Designing a minibinder for a Sinomonas NIPSNAP domain-containing protein

The starting design is a helical minibinder of 79 residues, with no reliably predicted way of sitting on its target, a NIPSNAP domain-containing protein from Sinomonas (possibly just one domain of it). Every structure and outcome here is computed rather than measured.

Target sequence: MYRLRAVCIVQYGKFREFAGLAKRISDVCEAKGWAKPRLLVPTAGANNEAVLEFEYPDLATLEAENRSQMTDPEFMGPYRESAAYIYPQTARTEIYEDAFDIA

Starting binder sequence: SRITAREMAERVKERFEEGNLEAAFSAGLLFKQLFENYFLGNEKALKVFDEFAEAVKKERDDVEEKLKAYIDILEELVS

The two are predicted to dock like this:
Amino acid sequence: MYRLRAVCIVQYGKFREFAGLAKRISDVCEAKGWAKPRLLVPTAGANNEAVLEFEYPDLATLEAENRSQMTDPEFMGPYRESAAYIYPQTARTEIYEDAFDIA
Amino acid sequence: SRITAREMAERVKERFEEGNLEAAFSAGLLFKQLFENYFLGNEKALKVFDEFAEAVKKERDDVEEKLKAYIDILEELVS
């Protein structure tokens, strides 16, 4: 299992607007049959941090869906609009692999 | 281990030089998402990316030309 995390700091007072764009992205992903992201915020941690997390069964699926997303105006529209509600220098993307089953 | 922007840019170029165009397209698009900070405030880089992404989506005849221009931008961004 692979996890892509788009992490940023949302501007003070702009979380509702940012969350609305995240919902639009989630709805597009659902309609297109892509991995649907989760929006995470810290209960304890950095103030105004937000994380969009996508789960994928393998890197090939991640690459294929990223290619579709980066070429889709319905995805890219709200994705680009979100820049107005974050501190852009804080934006980063990370890819994680689940190490092994410990359950 | 984490891939750096330089390593990813080299991977895009290598796939292109090997003639593996579909893999180069996918890696180039993934670079933008992984290393978006490198494009901040760079209107030229953002425009070159947008033209490359559109050329991939529409399967334009000039997609290789757009990819070459994009690879040049990636090399500038990571230099």

Each candidate makes one change to the best design so far and is compared with it.

1. Suppose p.Lys32Tyr is introduced into the binder's second helix. What happens to binding? Result: It is predicted to improve greatly, and the change is kept. The binder now takes a definite position, with Tyr32 lying against the target's Met70 and Met76 and hydrogen-bonding to its Arg80. An aromatic ring probably suits these greasy methionines better than lysine, whose positive charge might also be repelled by the arginine.

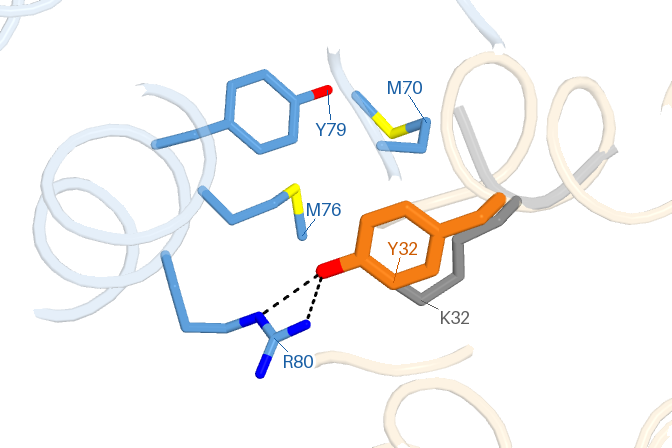
The p.Lys32Tyr change beside target Met70, Met76, Tyr79 and Arg80, with the old side chain gray, the new one orange and target residues blue. Here and below, any dashes link polar atoms that lie close in one sampled model; the discussion ignores those that don't recur across predictions.

2. Does p.Phe25Trp, in the second helix, improve affinity? Result: No, predicted affinity drops sharply. Phenylalanine grazes the target's Arg67, whereas tryptophan finds no lasting contact, and the salt bridge from binder Glu22 to that arginine disappears. The larger ring may fit poorly here.

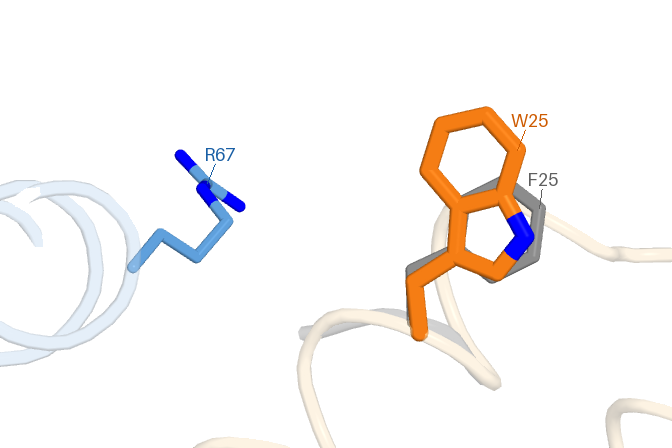
The p.Phe25Trp change with target Arg67.

3. Is p.Leu34Arg, in the second helix, worth synthesizing for tighter binding? Result: No, it is expected to bind far worse. Leucine rests on Ile95 in a target strand, and with arginine the binder has no dependable placement. Putting a charge against this hydrophobic side chain is the likely problem.

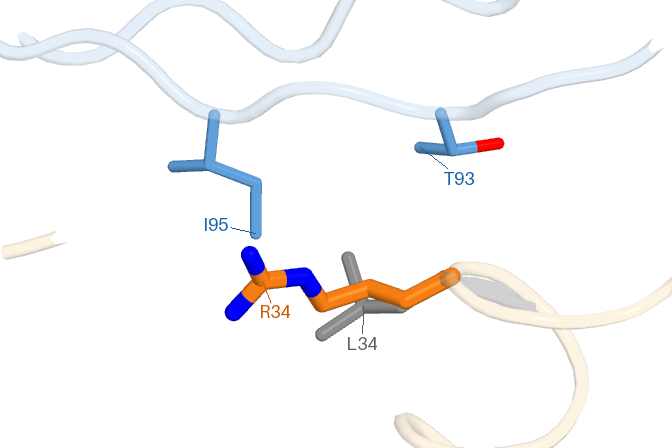
The p.Leu34Arg change with target Thr93 and Ile95.

4. Which way does binding move with p.Ser26Asp, in the second helix? Result: It stays about level in the prediction, so serine remains. A hydrogen bond to target Arg67 becomes a salt bridge, but the new negative charge lies close to target Glu63, and the two effects may cancel. Binder Leu30 and Gln33 also lose hydrogen bonds to target Asn66, while binder Leu29 gains one.

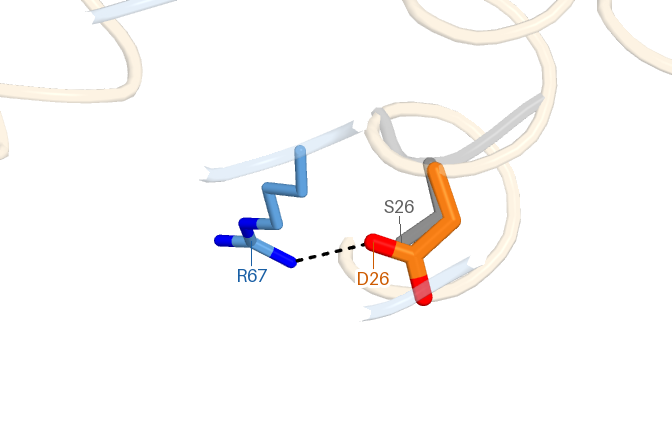
The p.Ser26Asp change with target Arg67.

5. What is the verdict on p.Gln33Pro, in the second helix? Result: Unfavorable, with much weaker predicted binding. Glutamine lies against the target's Leu4 and Asn66, hydrogen-bonds to that asparagine, and has a backbone hydrogen bond with target Thr93. With proline, no reliable arrangement emerges. Proline lacks a polar side chain and tends to kink helices, either of which could be responsible.

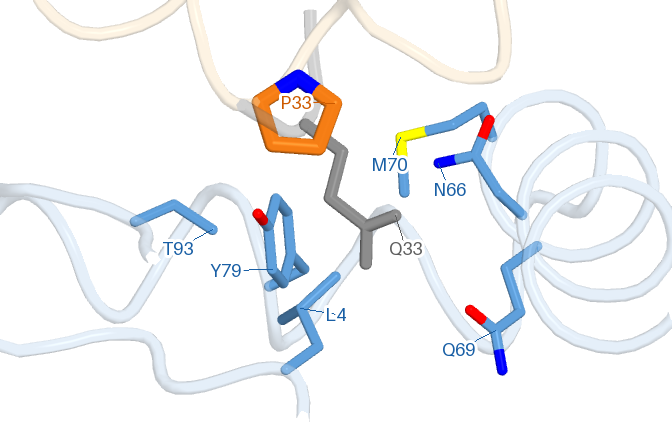
The p.Gln33Pro variant laid onto the earlier design's pose, with target Leu4, Asn66, Gln69, Met70, Tyr79 and Thr93.

6. Suppose the second helix carries p.Glu22Asp. What follows? Result: Little change in predicted binding, and glutamate stays. The shorter acid preserves the salt bridge to target Arg67 and adds a backbone hydrogen bond with it, suggesting that either length can reach.

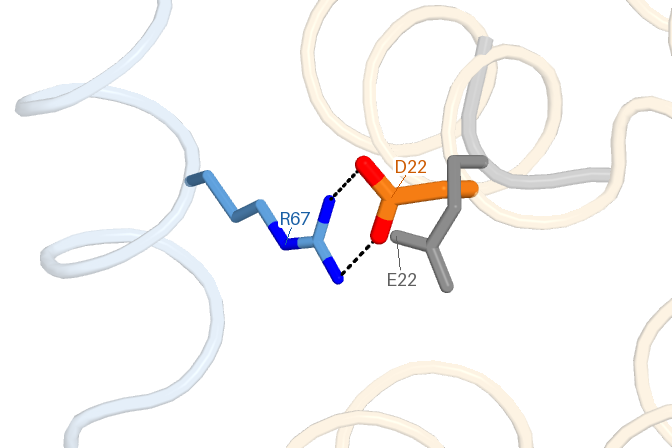
The p.Glu22Asp change with target Arg67.

7. Would p.Ala53Thr, in the third helix, raise affinity? Result: No, computed affinity falls steeply. Both residues only brush the target's Met70 and Thr71, but binder Leu46 stops packing against target Arg80, and binder Lys57 loses its hydrogen bond to the Thr71 backbone. The branched side chain may nudge this helix out of place.

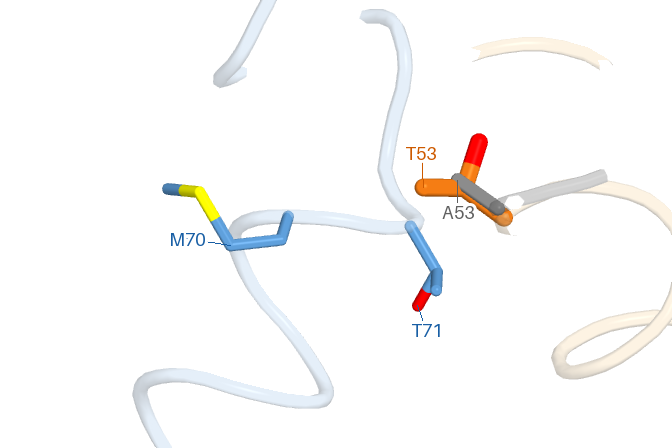
The p.Ala53Thr change with target Met70 and Thr71.

8. For tighter binding, is p.Lys57Gly in the third helix worth making? Result: Yes, a large gain is predicted, and it joins Tyr32 in the best design so far. Lysine leans on target Thr71 and hydrogen-bonds to its backbone, whereas glycine hardly reaches it. Elsewhere, binder Phe25, Leu34 and Leu40 gain packing against target Arg67, Thr93 and Ala83, respectively. Removing the long side chain may let the whole binder settle more snugly.

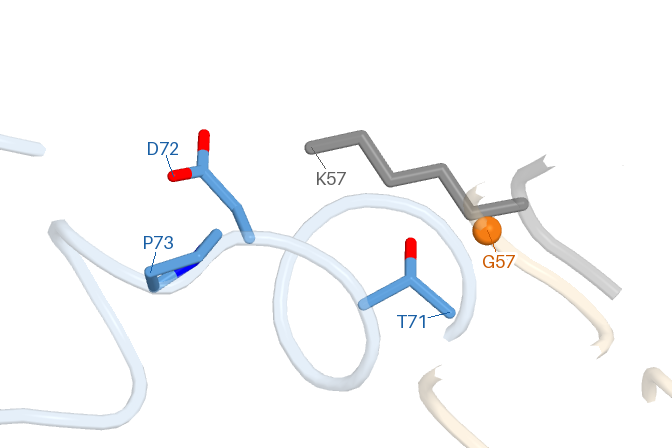
The p.Lys57Gly change with target Thr71, Asp72 and Pro73.

9. Where does p.Phe49Trp, in the third helix, take binding? Result: Far downward, in the model. Phenylalanine skims the target's Met70, Met76 and Arg80. Tryptophan presses more firmly on Met70, but binder Tyr32 loses its hydrogen bond to Arg80, and binder Leu30 and Gln33 lose theirs to target Asn66. Extra bulk seems to disturb the neighboring helix.

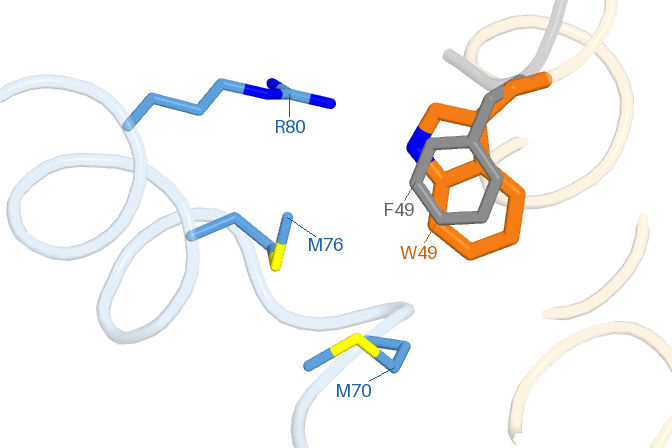
The p.Phe49Trp change with target Met70, Met76 and Arg80.

10. How should p.Leu40Val, in the loop after the second helix, be judged? Result: Unfavorably, with weaker predicted binding. Leucine spans the target's Ala83 and Pro88, but valine reaches only the proline, and binder Asn37 comes away from target Ala91. Valine is probably too short for this nonpolar patch.

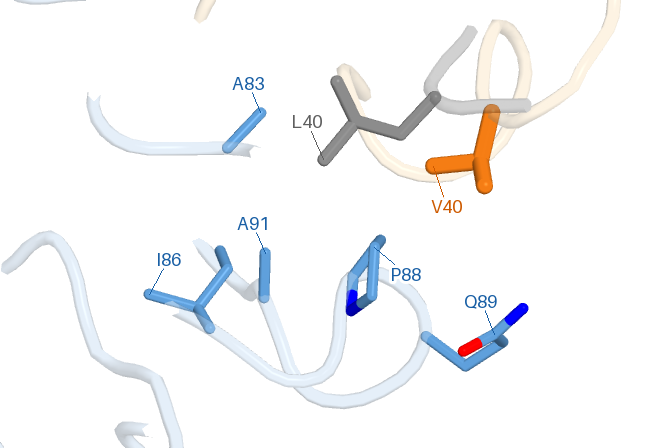
The p.Leu40Val change with target Ala83, Ile86, Pro88, Gln89 and Ala91.

11. Suppose p.Glu36Gln is made in the second helix. How does binding respond? Result: It is predicted to weaken greatly. Both residues pack against and hydrogen-bond to target Tyr79, so their own contacts do not explain the loss. Binder Gln33, however, leaves target Asn66 and bonds to Tyr79, while binder Leu40 leaves target Ala83. The negative charge may help organize this polar network.

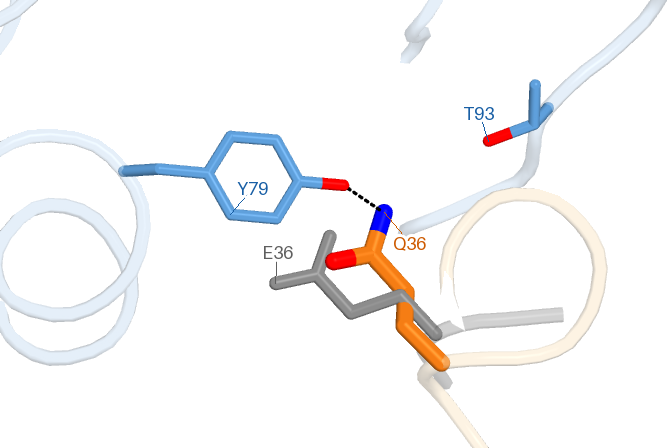
The p.Glu36Gln change with target Tyr79 and Thr93.

12. Can p.Gln33Arg, in the second helix, improve affinity? Result: Yes, predicted affinity rises, and the change is carried forward. Arginine retains glutamine's contacts with target Leu4, Asn66 and Thr93, adding packing against target Met70 and a hydrogen bond to target Gln69. Binder Leu30 also leaves Asn66, and binder Leu29 takes over the backbone hydrogen bond. A long stem with a hydrogen-donating tip appears to suit this partly greasy, partly polar site.

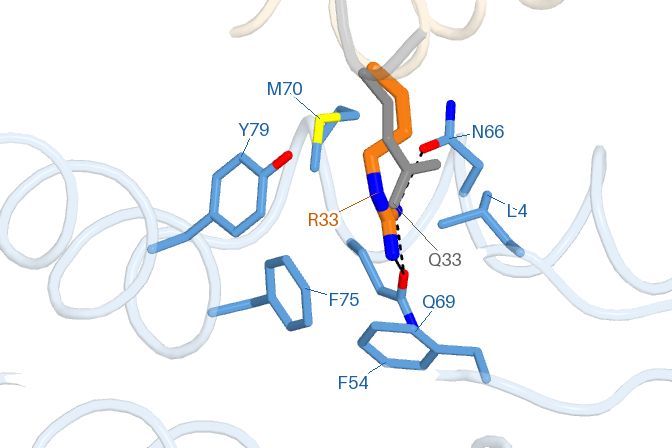
The p.Gln33Arg change with target Leu4, Phe54, Asn66, Gln69, Met70, Phe75 and Tyr79.

13. Does p.Glu22Gln, in the second helix, merit synthesis for tighter binding? Result: Probably not, as predicted binding is about the same. An ordinary hydrogen bond replaces the salt bridge to target Arg67, the backbone bond persists, and binder Leu40 slips off target Ala83. Together with the aspartate candidate, this suggests that a polar partner for the arginine suffices, charged or not.

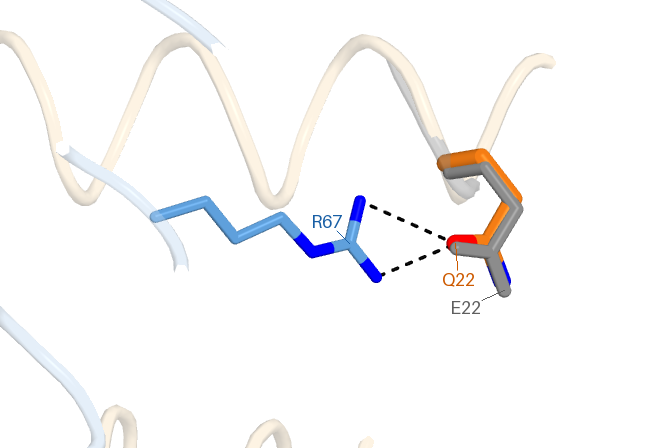
The p.Glu22Gln change with target Arg67.

14. In which direction does p.Val56Ile, in the third helix, shift binding? Result: Neither, as modelled binding is essentially flat, so valine stays. Both branched hydrophobic residues rest on target Thr71, and the extra carbon finds no new partner.

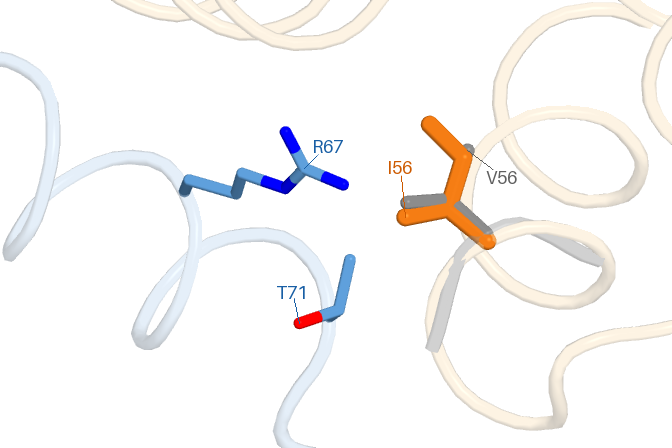
The p.Val56Ile change with target Arg67 and Thr71.

15. What is the verdict on p.Glu36Trp, in the second helix? Result: Unfavorable, with binding predicted to weaken. Tryptophan covers the target's Tyr79, Ala83, Ile86 and Ala91, and binder Tyr32 and Arg33 gain packing on Tyr79. Yet glutamate's hydrogen bond to that tyrosine is gone, as are binder Leu40's contact with Ala83 and binder Glu22's backbone bond to target Arg67. Since glutamine also fares worse, the acid itself may matter, with broader packing only partly compensating.

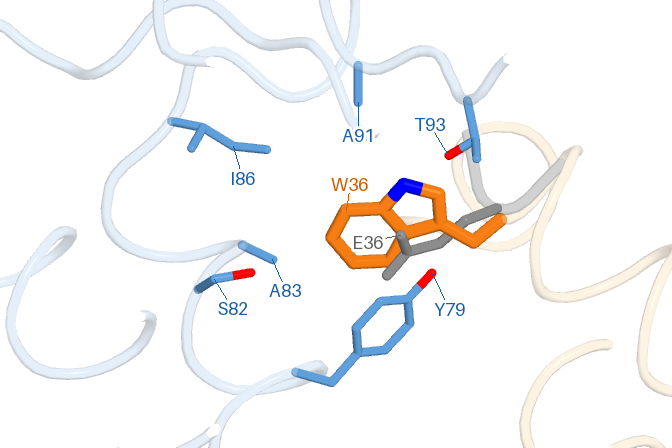
The p.Glu36Trp change with target Tyr79, Ser82, Ala83, Ile86, Ala91 and Thr93.

16. Suppose the third helix takes p.Leu46Ile. What becomes of binding? Result: Little change is predicted, and leucine remains. Either isomer just brushes target Arg80. Binder Leu30 and Arg33 gain packing on target Asn66 and Tyr79, while binder Tyr32 and Leu40 lose it on target Met70 and Ala83, perhaps an even trade.

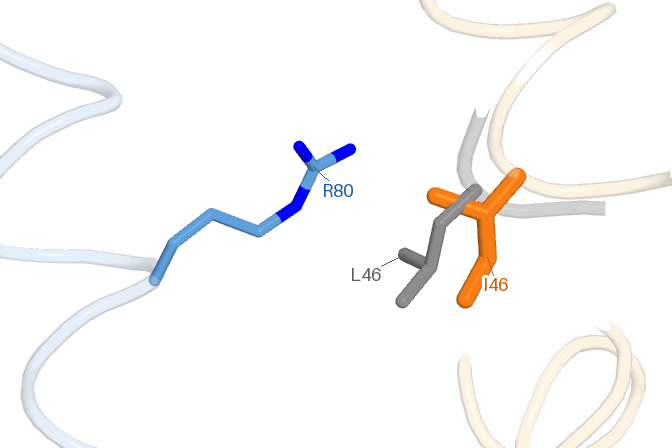
The p.Leu46Ile change with target Arg80.

17. Is affinity improved by p.Phe49Tyr, in the third helix? Result: No, it is predicted to fall. Tyrosine still grazes target Met70 and Arg80 but no longer Met76. Binder Arg15 gains a salt bridge to target Glu63 and binder Arg33 meets target Tyr79, but binder Leu40 leaves target Ala83. As with tryptophan, binder Tyr32 loses its hydrogen bond to Arg80, suggesting that enlarging this ring upsets that pairing.

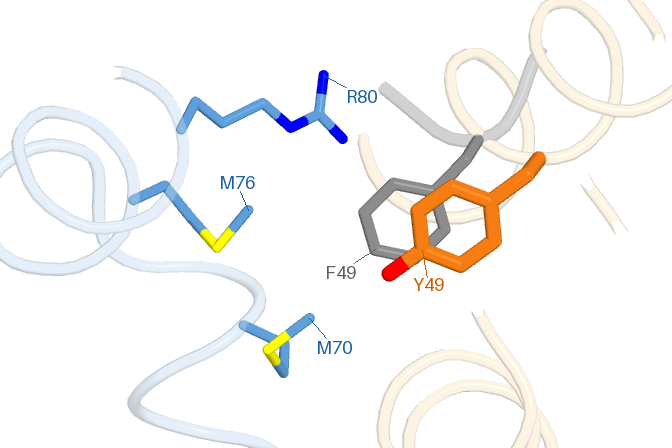
The p.Phe49Tyr change with target Met70, Met76 and Arg80.

18. Is p.Ala27Val, in the second helix, worth making for a tighter binder? Result: Probably not, since computed binding hardly moves. Alanine has only a glancing contact with target Glu63 and valine has no persistent one, while binder Ser26 stops packing against that glutamate. The position seems peripheral.

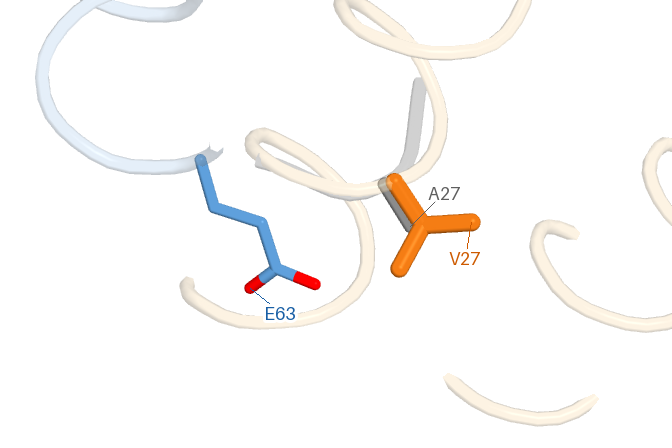
The p.Ala27Val change with target Glu63.

19. Which way does p.Leu29Phe, in the second helix, send binding? Result: Downward in the prediction, so leucine stays. Both residues lie against target Arg67, Met70 and Thr71 and have a backbone hydrogen bond with target Asn66. Binder Phe49 gains packing on Met70, but binder Arg33 loses it, and binder Ser26 parts from target Glu63 and Arg67. The rigid ring probably displaces its neighbors.

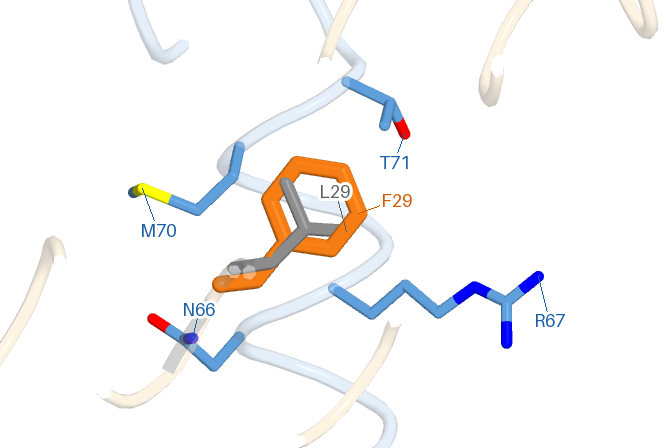
The p.Leu29Phe change with target Asn66, Arg67, Met70 and Thr71.

The best design overall is candidate 12, combining p.Lys32Tyr, p.Lys57Gly and p.Gln33Arg. It has a confidently modelled interface and is predicted to bind far better than the start.

Final binder sequence: SRITAREMAERVKERFEEGNLEAAFSAGLLFYRLFENYFLGNEKALKVFDEFAEAVGKERDDVEEKLKAYIDILEELVS

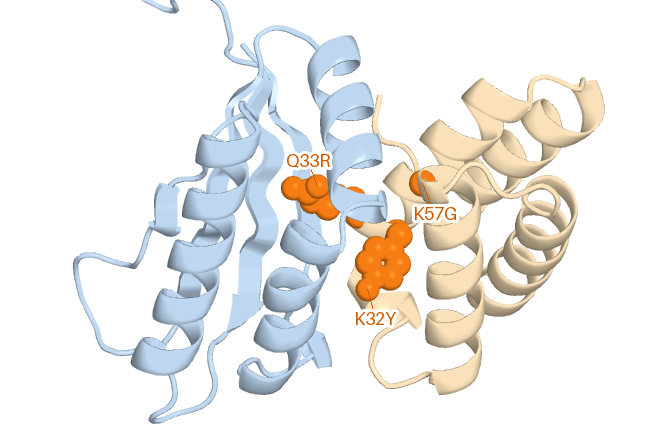
The whole final complex, with the target pale blue, the binder pale orange and side chains that differ from the start as orange spheres.

The predictions favor a binder that lays its second helix across the target's helices and neighboring strands. At the center, they favor tyrosine at binder position 32 for target Met70, Met76 and Arg80, arginine at 33 for target Leu4, Asn66, Gln69 and Met70, and glutamate at 36 for target Tyr79. Leucines at binder positions 29, 34 and 40 cover target Met70, Ile95 and the Ala83–Pro88 patch, respectively. Target Arg67 is served by binder Phe25 and by polar residues at 22 and 26, where charge appears optional.

On the binder's third helix, Asp50 forms a salt bridge with target Arg80, and valine or isoleucine at 56 rests on target Thr71. Small residues are favored nearby, with alanine at 53 and glycine at 57. The predictions argue against larger rings at binder positions 25 and 49, phenylalanine at 29, proline at 33, a positive charge at 34, loss of the acid at 36 and a shorter side chain at 40. Added contact at a single position often appears to cost more among its neighbors than it gains.